# Editing a nanobody against a bacterial glyoxalase

Target glyoxalase: MSEAERTRDQDGQGQGGQSQDALELAKAAHNRIDFVEFPAPDREALRQAQEFYTRTFGWKYQKWGEDYIDTADSGVGSGLASDEPTSAPLAVVYVVDLEHTRKEVERNGGVIVRDIFSFPGGRRFHFKDPAGNELAAWSE

Starting nanobody: QVQLVESGGGLVRTGGSLRLSCAASGSVPSIFRVKWYRQAPGLQREWIATIGVTGTTAYASSVEGRFTGSRENEETVYLYLNNLEPEDTAVYYCEVYLGYRAPSYWGQGTQVTVSS

This is the structural model for those sequences.
């Protein structure tokens, strides 16, 4: 339990604790990895990886066409992709303001490698950090 | 096909609380994200909350601090409505994403009515 300590308050005035907890959850989502996309070089490798994760960790996948599957069972969400696979697992960071984060990535020495594009339910871009790792950031 | 069922609406007095649920049925393993919307008569549908895959949330300013979303399990997400006001009267809808890059599905809505 992340918050077991009761904030002591004498009467009902401090009783905004539910509202404060909701605000803290919203802040806790910003700038955190909430999805990882694993590359597979082809559809057969994708299927083999799916079988491995299902047998090993019990993750249940949903198929979205022939080149992409994902699961909500991995703690963060995760997927397997054979369409334009990255060279390494792709960590995906949730951010509140995608355009602001894009500017911050460039200002702090990152390089945009795929500019903002849309998918159902969101938008994302890909970048490399100064060490050469490729990541994505996404938002609504 | 996937069926989405919103439930938990009803009539409550000002200051009251309700718990809405959004449940998926059919041949799907889990819900990834849920967005909640509401629509009062004659108005456009308004986004009010998103519950993400890890259970994290985002809210429209009109409901922030009063509404709380949570994930119950792989197939069900709740929206707790607290300190309800007459202006919250609307049909509430969930839009469900069953994958990160997947199309969404809509429920039929559940009526919330807040009386003075």
């Amino acid at each position: 339990m992340s918050e077991a300590e009761r904030t002591r308050d004498q009467d009902g005035q401090g009783q905004g604790g539910q509202s404060q907890d909701a605000l803290e959850l919203a802040k806790a989502a910003h700038n955190r990895i909430d999805f990882v996309e694993f590359p597979a070089p082809d559809r057969e490798a994708l299927r083999q990886a799916q079988e491995f994760y299902t047998r090993t960790f019990g993750w249940k996948y949903q198929k979205w066409g022939e080149d992409y599957i994902d699961t909500a069972d991995s703690g963060v969400g995760s997927g397997l992709a054979s369409d334009e696979p990255t060279s390494a697992p792709l960590a995906v960071v949730y951010v509140v303001d995608l355009e602001h984060t894009r500017k911050e990535v460039e200002r702090n020495g990152g390089v945009i490698v795929r500019d903002i594009f849309s998918f159902p339910g969101g938008r994302r871009f890909h970048f490399k950090d100064p060490a050469g790792n490729e990541l994505a950031a996404w938002s609504e | 096909q996937v069926q989405l069922v919103e439930s938990g609406g009803g009539l409550v007095r000002t200051g009251g609380s309700l718990r809405l649920s959004c449940a998926a049925s059919g041949s799907v393993p889990s819900i990834f994200r849920v967005k909640w919307y509401r629509q009062a008569p004659g108005l456009q549908r308004e986004w009010i909350a998103t519950i993400g895959v890890t259970g994290t949330t985002a809210y429209a300013s009109s409901v922030e601090g009063r509404f709380t979303g949570s994930r119950e399990n792989e197939e069900t997400v709740y929206l707790y409505l607290n300190n309800l006001e007459p202006e919250d009267t609307a049909v509430y809808y969930c839009e469900v994403y069953l994958g990160y890059r997947a199309p969404s599905y809509w429920g039929q809505g559940t009526q919330v009515t807040v009386s003075s």

The site spans the target's strand residues D34, F35, E37, Y68, D70 and W138, loop residues such as W64 and A72, and a helix carrying A29. It mixes aromatic rings with acidic side chains, and the nanobody meets it mainly through its three binding loops, CDR1, CDR2 and CDR3.

Residues are numbered sequentially along each chain, without an antibody numbering scheme. The structures and binding effects here are plausible, but all are computed and none measured.

## I31->L

I31->L, in CDR1, is predicted to weaken binding relative to the starting nanobody. The original isoleucine only grazes the target's A72, and with leucine the complex has no reliable pose. So faint a contact doesn't explain the loss, though the shifted branch point might alter the loop's shape. I31 stays.

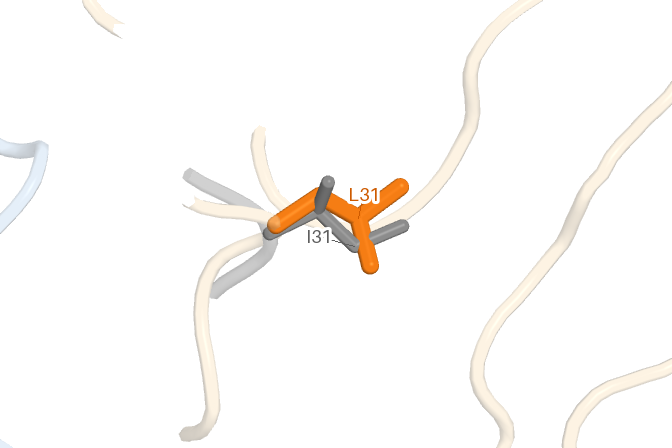
The I31->L edit, with no target residue near enough to draw; close-ups show the old side chain in gray, the new in orange and target residues in blue. In every panel, a dashed line is a polar contact in that particular model; the text counts only contacts that most of the models share.

## T54->W

With T54->W in CDR2, the modelled interaction gets weaker. Tryptophan lies against the same target residues as threonine, D34 and V76, but the pose shifts. The binder's L98 gains a backbone hydrogen bond to the target's Q62, and its Y100 reaches the target's V92.

Those gains leave the decline unexplained. Perhaps making room for the large ring costs more than they return. Threonine is kept.

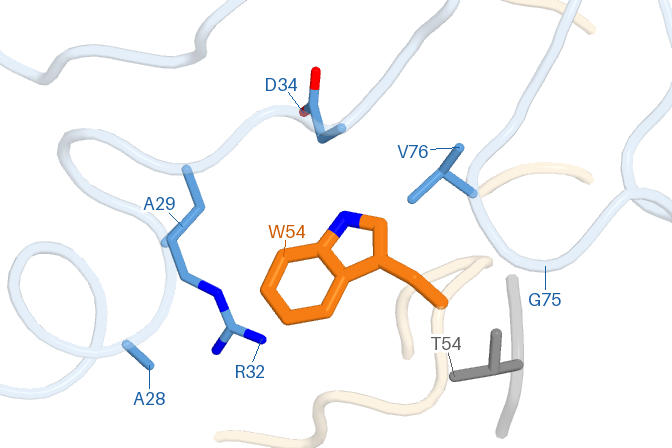
T54->W beside the target's A29, R32, D34 and V76.

## R101->S

R101->S, in CDR3, is predicted to bind far worse. The arginine forms salt bridges with the target's E37 and D83 and rests against its Y68, despite the like charge of the target's R124 nearby. The serine design cannot be placed with confidence. Short and neutral, serine probably cannot stand in for a side chain that pairs with two acids, so R101 remains.

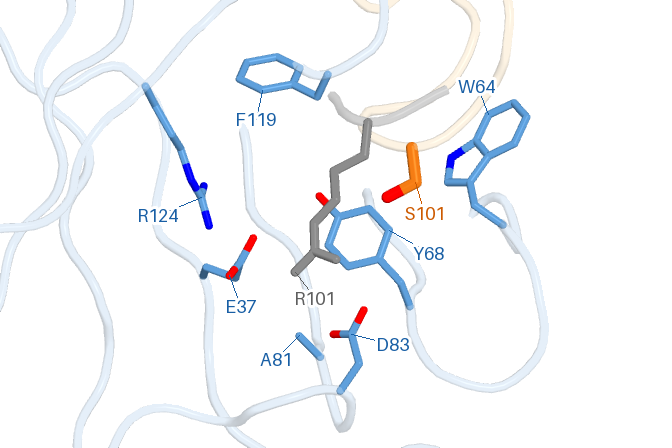
R101->S among the target's E37, Y68, D83 and R124.

## R33->Y

The CDR1 edit R33->Y is predicted to be very damaging. Arginine lies against the target's W138, and tyrosine leaves the binding mode uncertain. An aromatic partner might seem natural for tryptophan, but a rigid ring may fit poorly where a flexible chain did, and the positive charge may matter on this acidic surface. The edit is dropped.

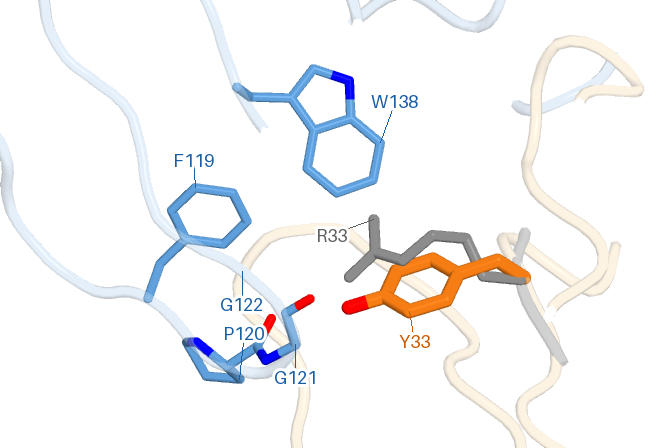
R33->Y near the target's F119, G121 and W138.

## R33->W

R33->W is predicted to impair binding, though less severely than tyrosine. Again no dependable pose replaces the one with arginine against the target's W138. Tryptophan is the larger ring, so bulk alone cannot account for both results. The shared loss of charge and flexibility is a likelier reason, and R33 stays.

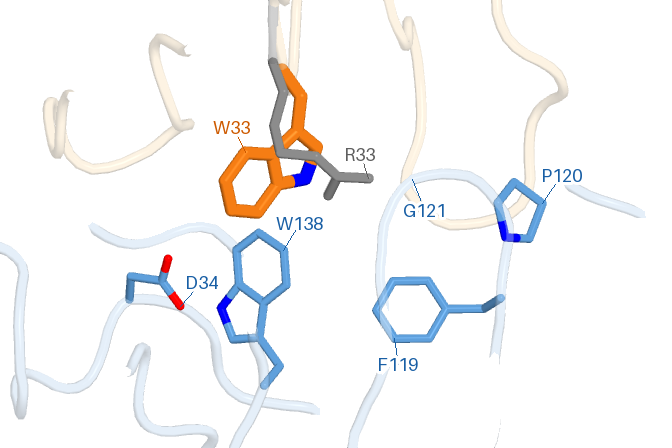
R33->W with the target's D34, F119 and W138.

## R101->L

Back in CDR3, R101->L is predicted to weaken binding sharply. Leucine could in principle cover the target's Y68, but it cannot form arginine's salt bridges to E37 and D83, and its pose is unresolved. With a small polar residue and a hydrophobic one both faring badly, the long, charged side chain appears to be what counts. Arginine is retained.

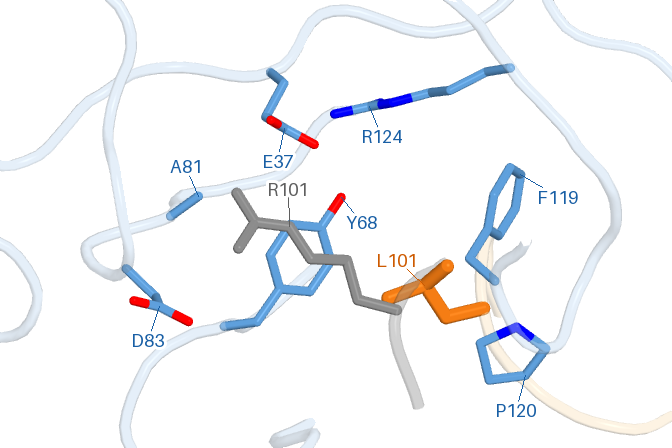
R101->L facing the target's E37, Y68 and D83.

## Y97->V

The design with Y97->V, also in CDR3, is predicted to bind worse. Tyrosine sits against the target's G121, whereas the valine design has no trustworthy placement. Glycine leaves the backbone exposed, which can suit a flat ring, and valine may be too short to cover it. Y97 is kept.

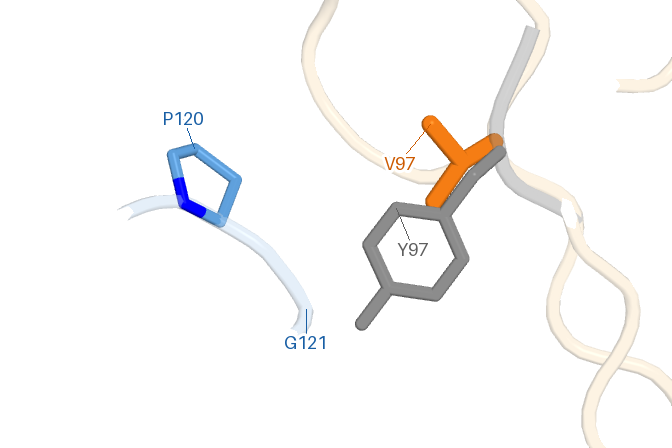
Y97->V next to the target's P120 and G121.

## Y59->I

Y59->I, at the end of CDR2, leaves predicted binding about the same. Tyrosine only brushes the target's A22, and isoleucine makes no lasting contact. The pose shifts and the binder's T54 loses touch with the target's D34, at no clear cost. Position 59 seems peripheral, and without a gain the edit is not carried forward.

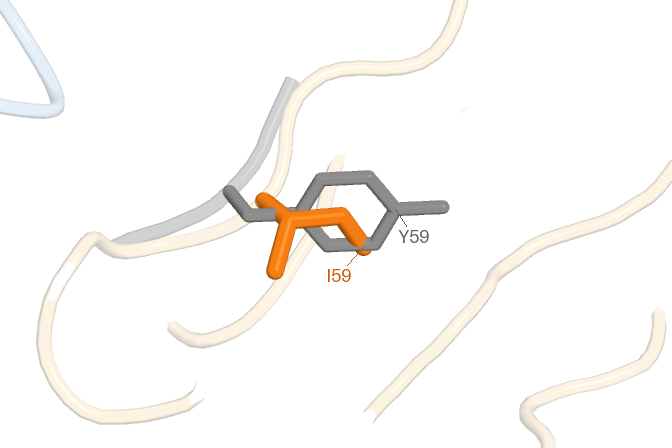
Y59->I, with no target residue close enough to be shown.

## Y100->L

With Y100->L in CDR3, the modelled interaction gets much weaker. Tyrosine nestles against the target's F35, F119 and W138, with a backbone hydrogen bond to its D70. Leucine yields no convincing pose. It is hydrophobic too, but probably lacks the reach and flat face to engage three aromatic rings at once. The starting nanobody is still the best design so far.

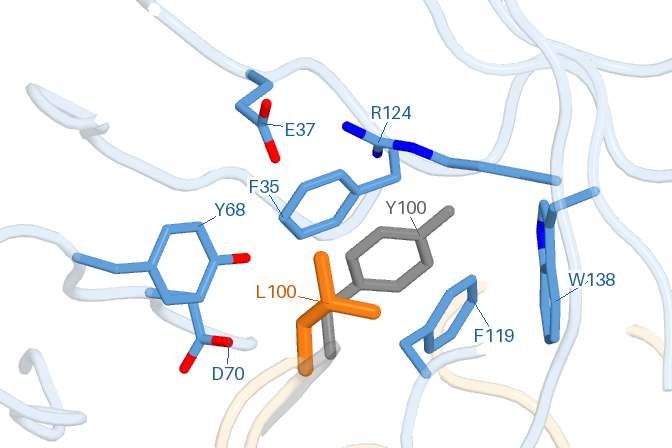
Y100->L amid the target's F35, D70, F119 and W138.

## S30->N

S30->N, in CDR1, is predicted to strengthen binding. Serine only skims the target's A72 and D73. Asparagine settles against A72, hydrogen-bonds to its backbone and makes a backbone hydrogen bond with the target's Q62. The longer amide seems to reach polar partners that serine misses.

The pose also shifts, giving the binder's R33 a salt bridge to the target's E140, T56 a contact with the target's A28, and L98 a backbone hydrogen bond to Q62. These may share in the gain. This becomes the best design so far, and N30 is carried forward.

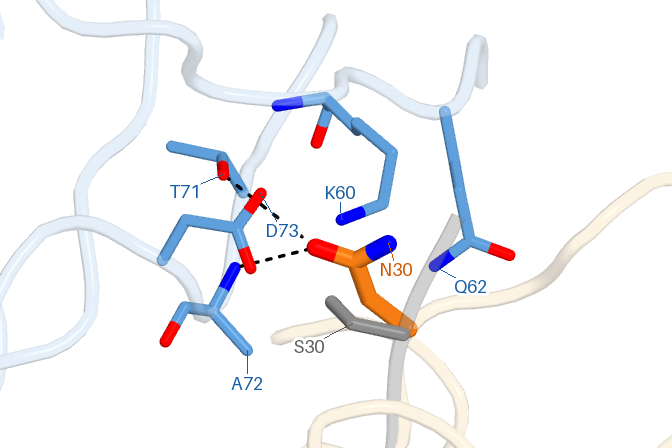
S30->N alongside the target's K60, Q62, A72 and D73.

## F32->L

Added to the N30 design, the CDR1 edit F32->L is predicted to be highly damaging. Phenylalanine lies across the target's F35, D70, T71 and A72, while leucine gives no reliable arrangement. Hydrophobicity alone seems insufficient where a broad ring spans that surface. F32 stays.

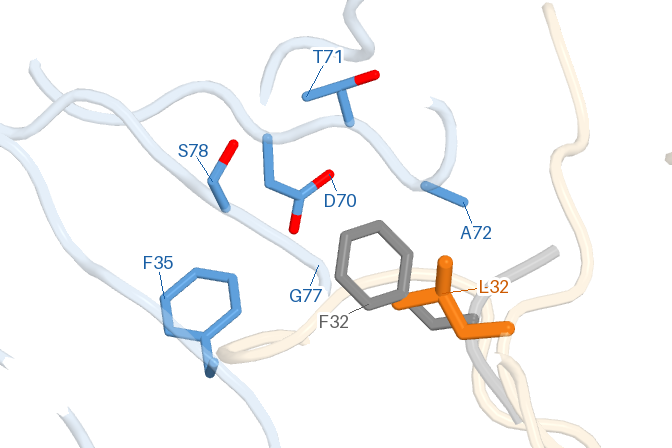
F32->L by the target's F35, D70, T71 and A72.

## V53->Y

V53->Y, in CDR2, is predicted to bind far worse than the best design so far. Valine tucks against the target's D34 and A72, and with tyrosine the pose becomes uncertain. The space probably suits a compact side chain and is crowded by a ring, so valine remains.

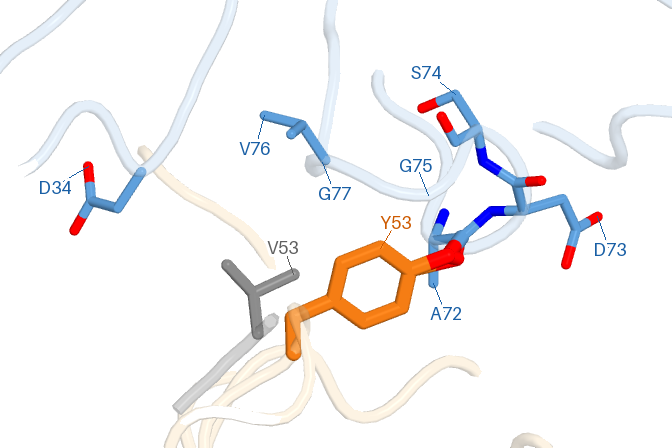
V53->Y near the target's D34, A72, V76 and G77.

## F32->E

F32->E is predicted to impair binding severely. The ring that covers the target's F35 and D70 to A72 is gone, and no credible pose emerges. Glutamate could be repelled by D70, but neutral leucine also fares badly, so losing the ring may be reason enough. The edit is discarded.

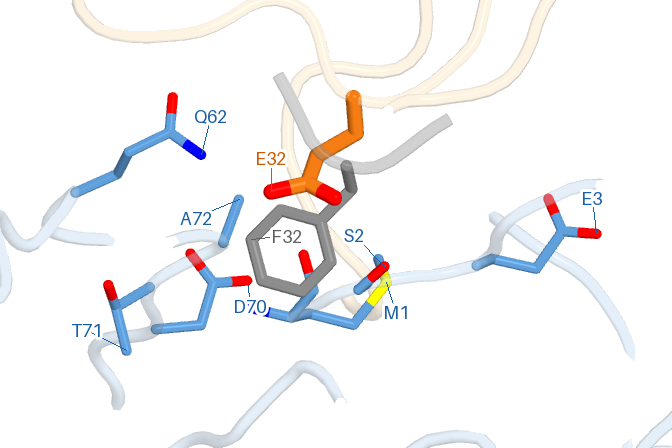
F32->E with the target's Q62, D70, T71 and A72.

## F32->T

The modelled interaction also gets far weaker with F32->T. Threonine is too small to be likely to reproduce phenylalanine's contacts with the target's F35, D70, T71 and A72, and its placement is unreliable. Hydrophobic, acidic and small polar replacements all suffer, which points to the aromatic ring itself. F32 is retained.

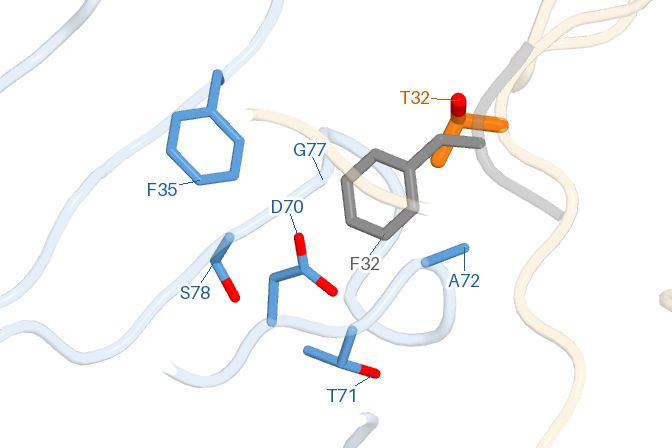
F32->T beside the target's F35, D70, T71 and A72.

## G52->F

G52->F, in CDR2, is predicted to bind far better than the N30 design. Glycine has no consistent contact, whereas phenylalanine meets the target's helix residues L25 and A29 and its strand residue Y94. The ring apparently fills an unused hydrophobic space.

Elsewhere, the binder's K35 presses against the target's E140, V53 trades the target's D34 for G77, and framework E64 gains a salt bridge to the target's K27. The backbone hydrogen bonds from the binder's N30 and L98 to the target's Q62 disappear, so they seem dispensable. F52 is kept.

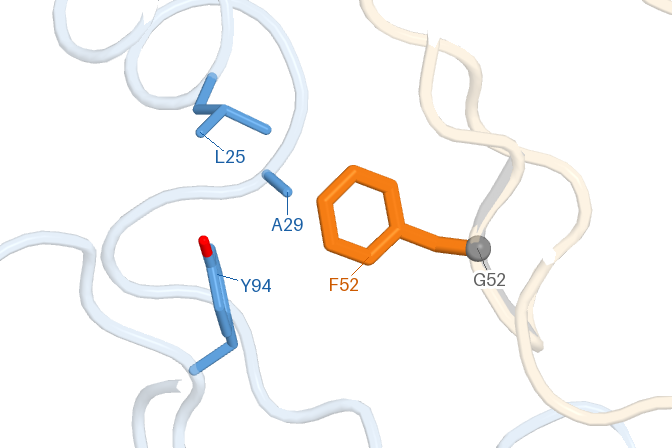
G52->F with the target's L25, A29 and Y94.

## The resulting design

The best design overall carries S30->N + G52->F. It is predicted to bind far better than the starting nanobody, with a confidently modelled interface.

Final nanobody: QVQLVESGGGLVRTGGSLRLSCAASGSVPNIFRVKWYRQAPGLQREWIATIFVTGTTAYASSVEGRFTGSRENEETVYLYLNNLEPEDTAVYYCEVYLGYRAPSYWGQGTQVTVSS

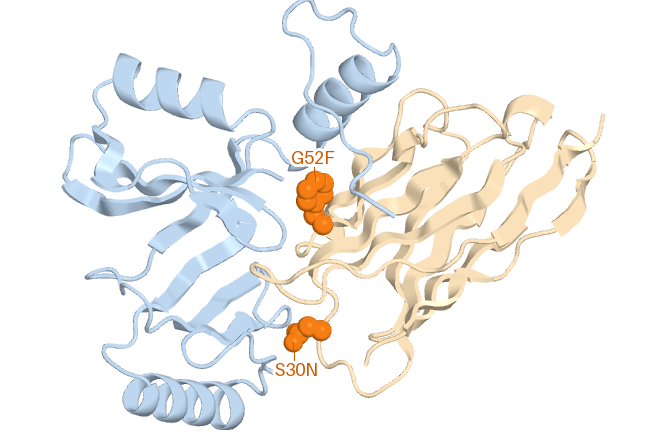
The final complex, with the target in pale blue, the binder in pale orange and the side chains that differ from the start as orange spheres.

## What this target wants

The predictions favor aromatic rings at three binder positions: F32 on the target's F35 and D70 to A72, Y100 among its F35, F119 and W138, and F52 against its L25, A29 and Y94. The binder's Y97 adds cover over the target's G121.

They also favor arginine at 101, pairing with the target's E37 and D83, and at 33, beside its W138 and E140. Asparagine at 30 supplies hydrogen bonds to the target's backbone, while position 59 appears to matter little.

The edits they disfavor remove the rings at 32, 97 or 100, replace either arginine with a neutral residue, swap I31 for leucine, or put bulky aromatics at 53 or 54. Added bulk looks most useful where a hydrophobic patch of the target lies uncovered, as it does opposite position 52.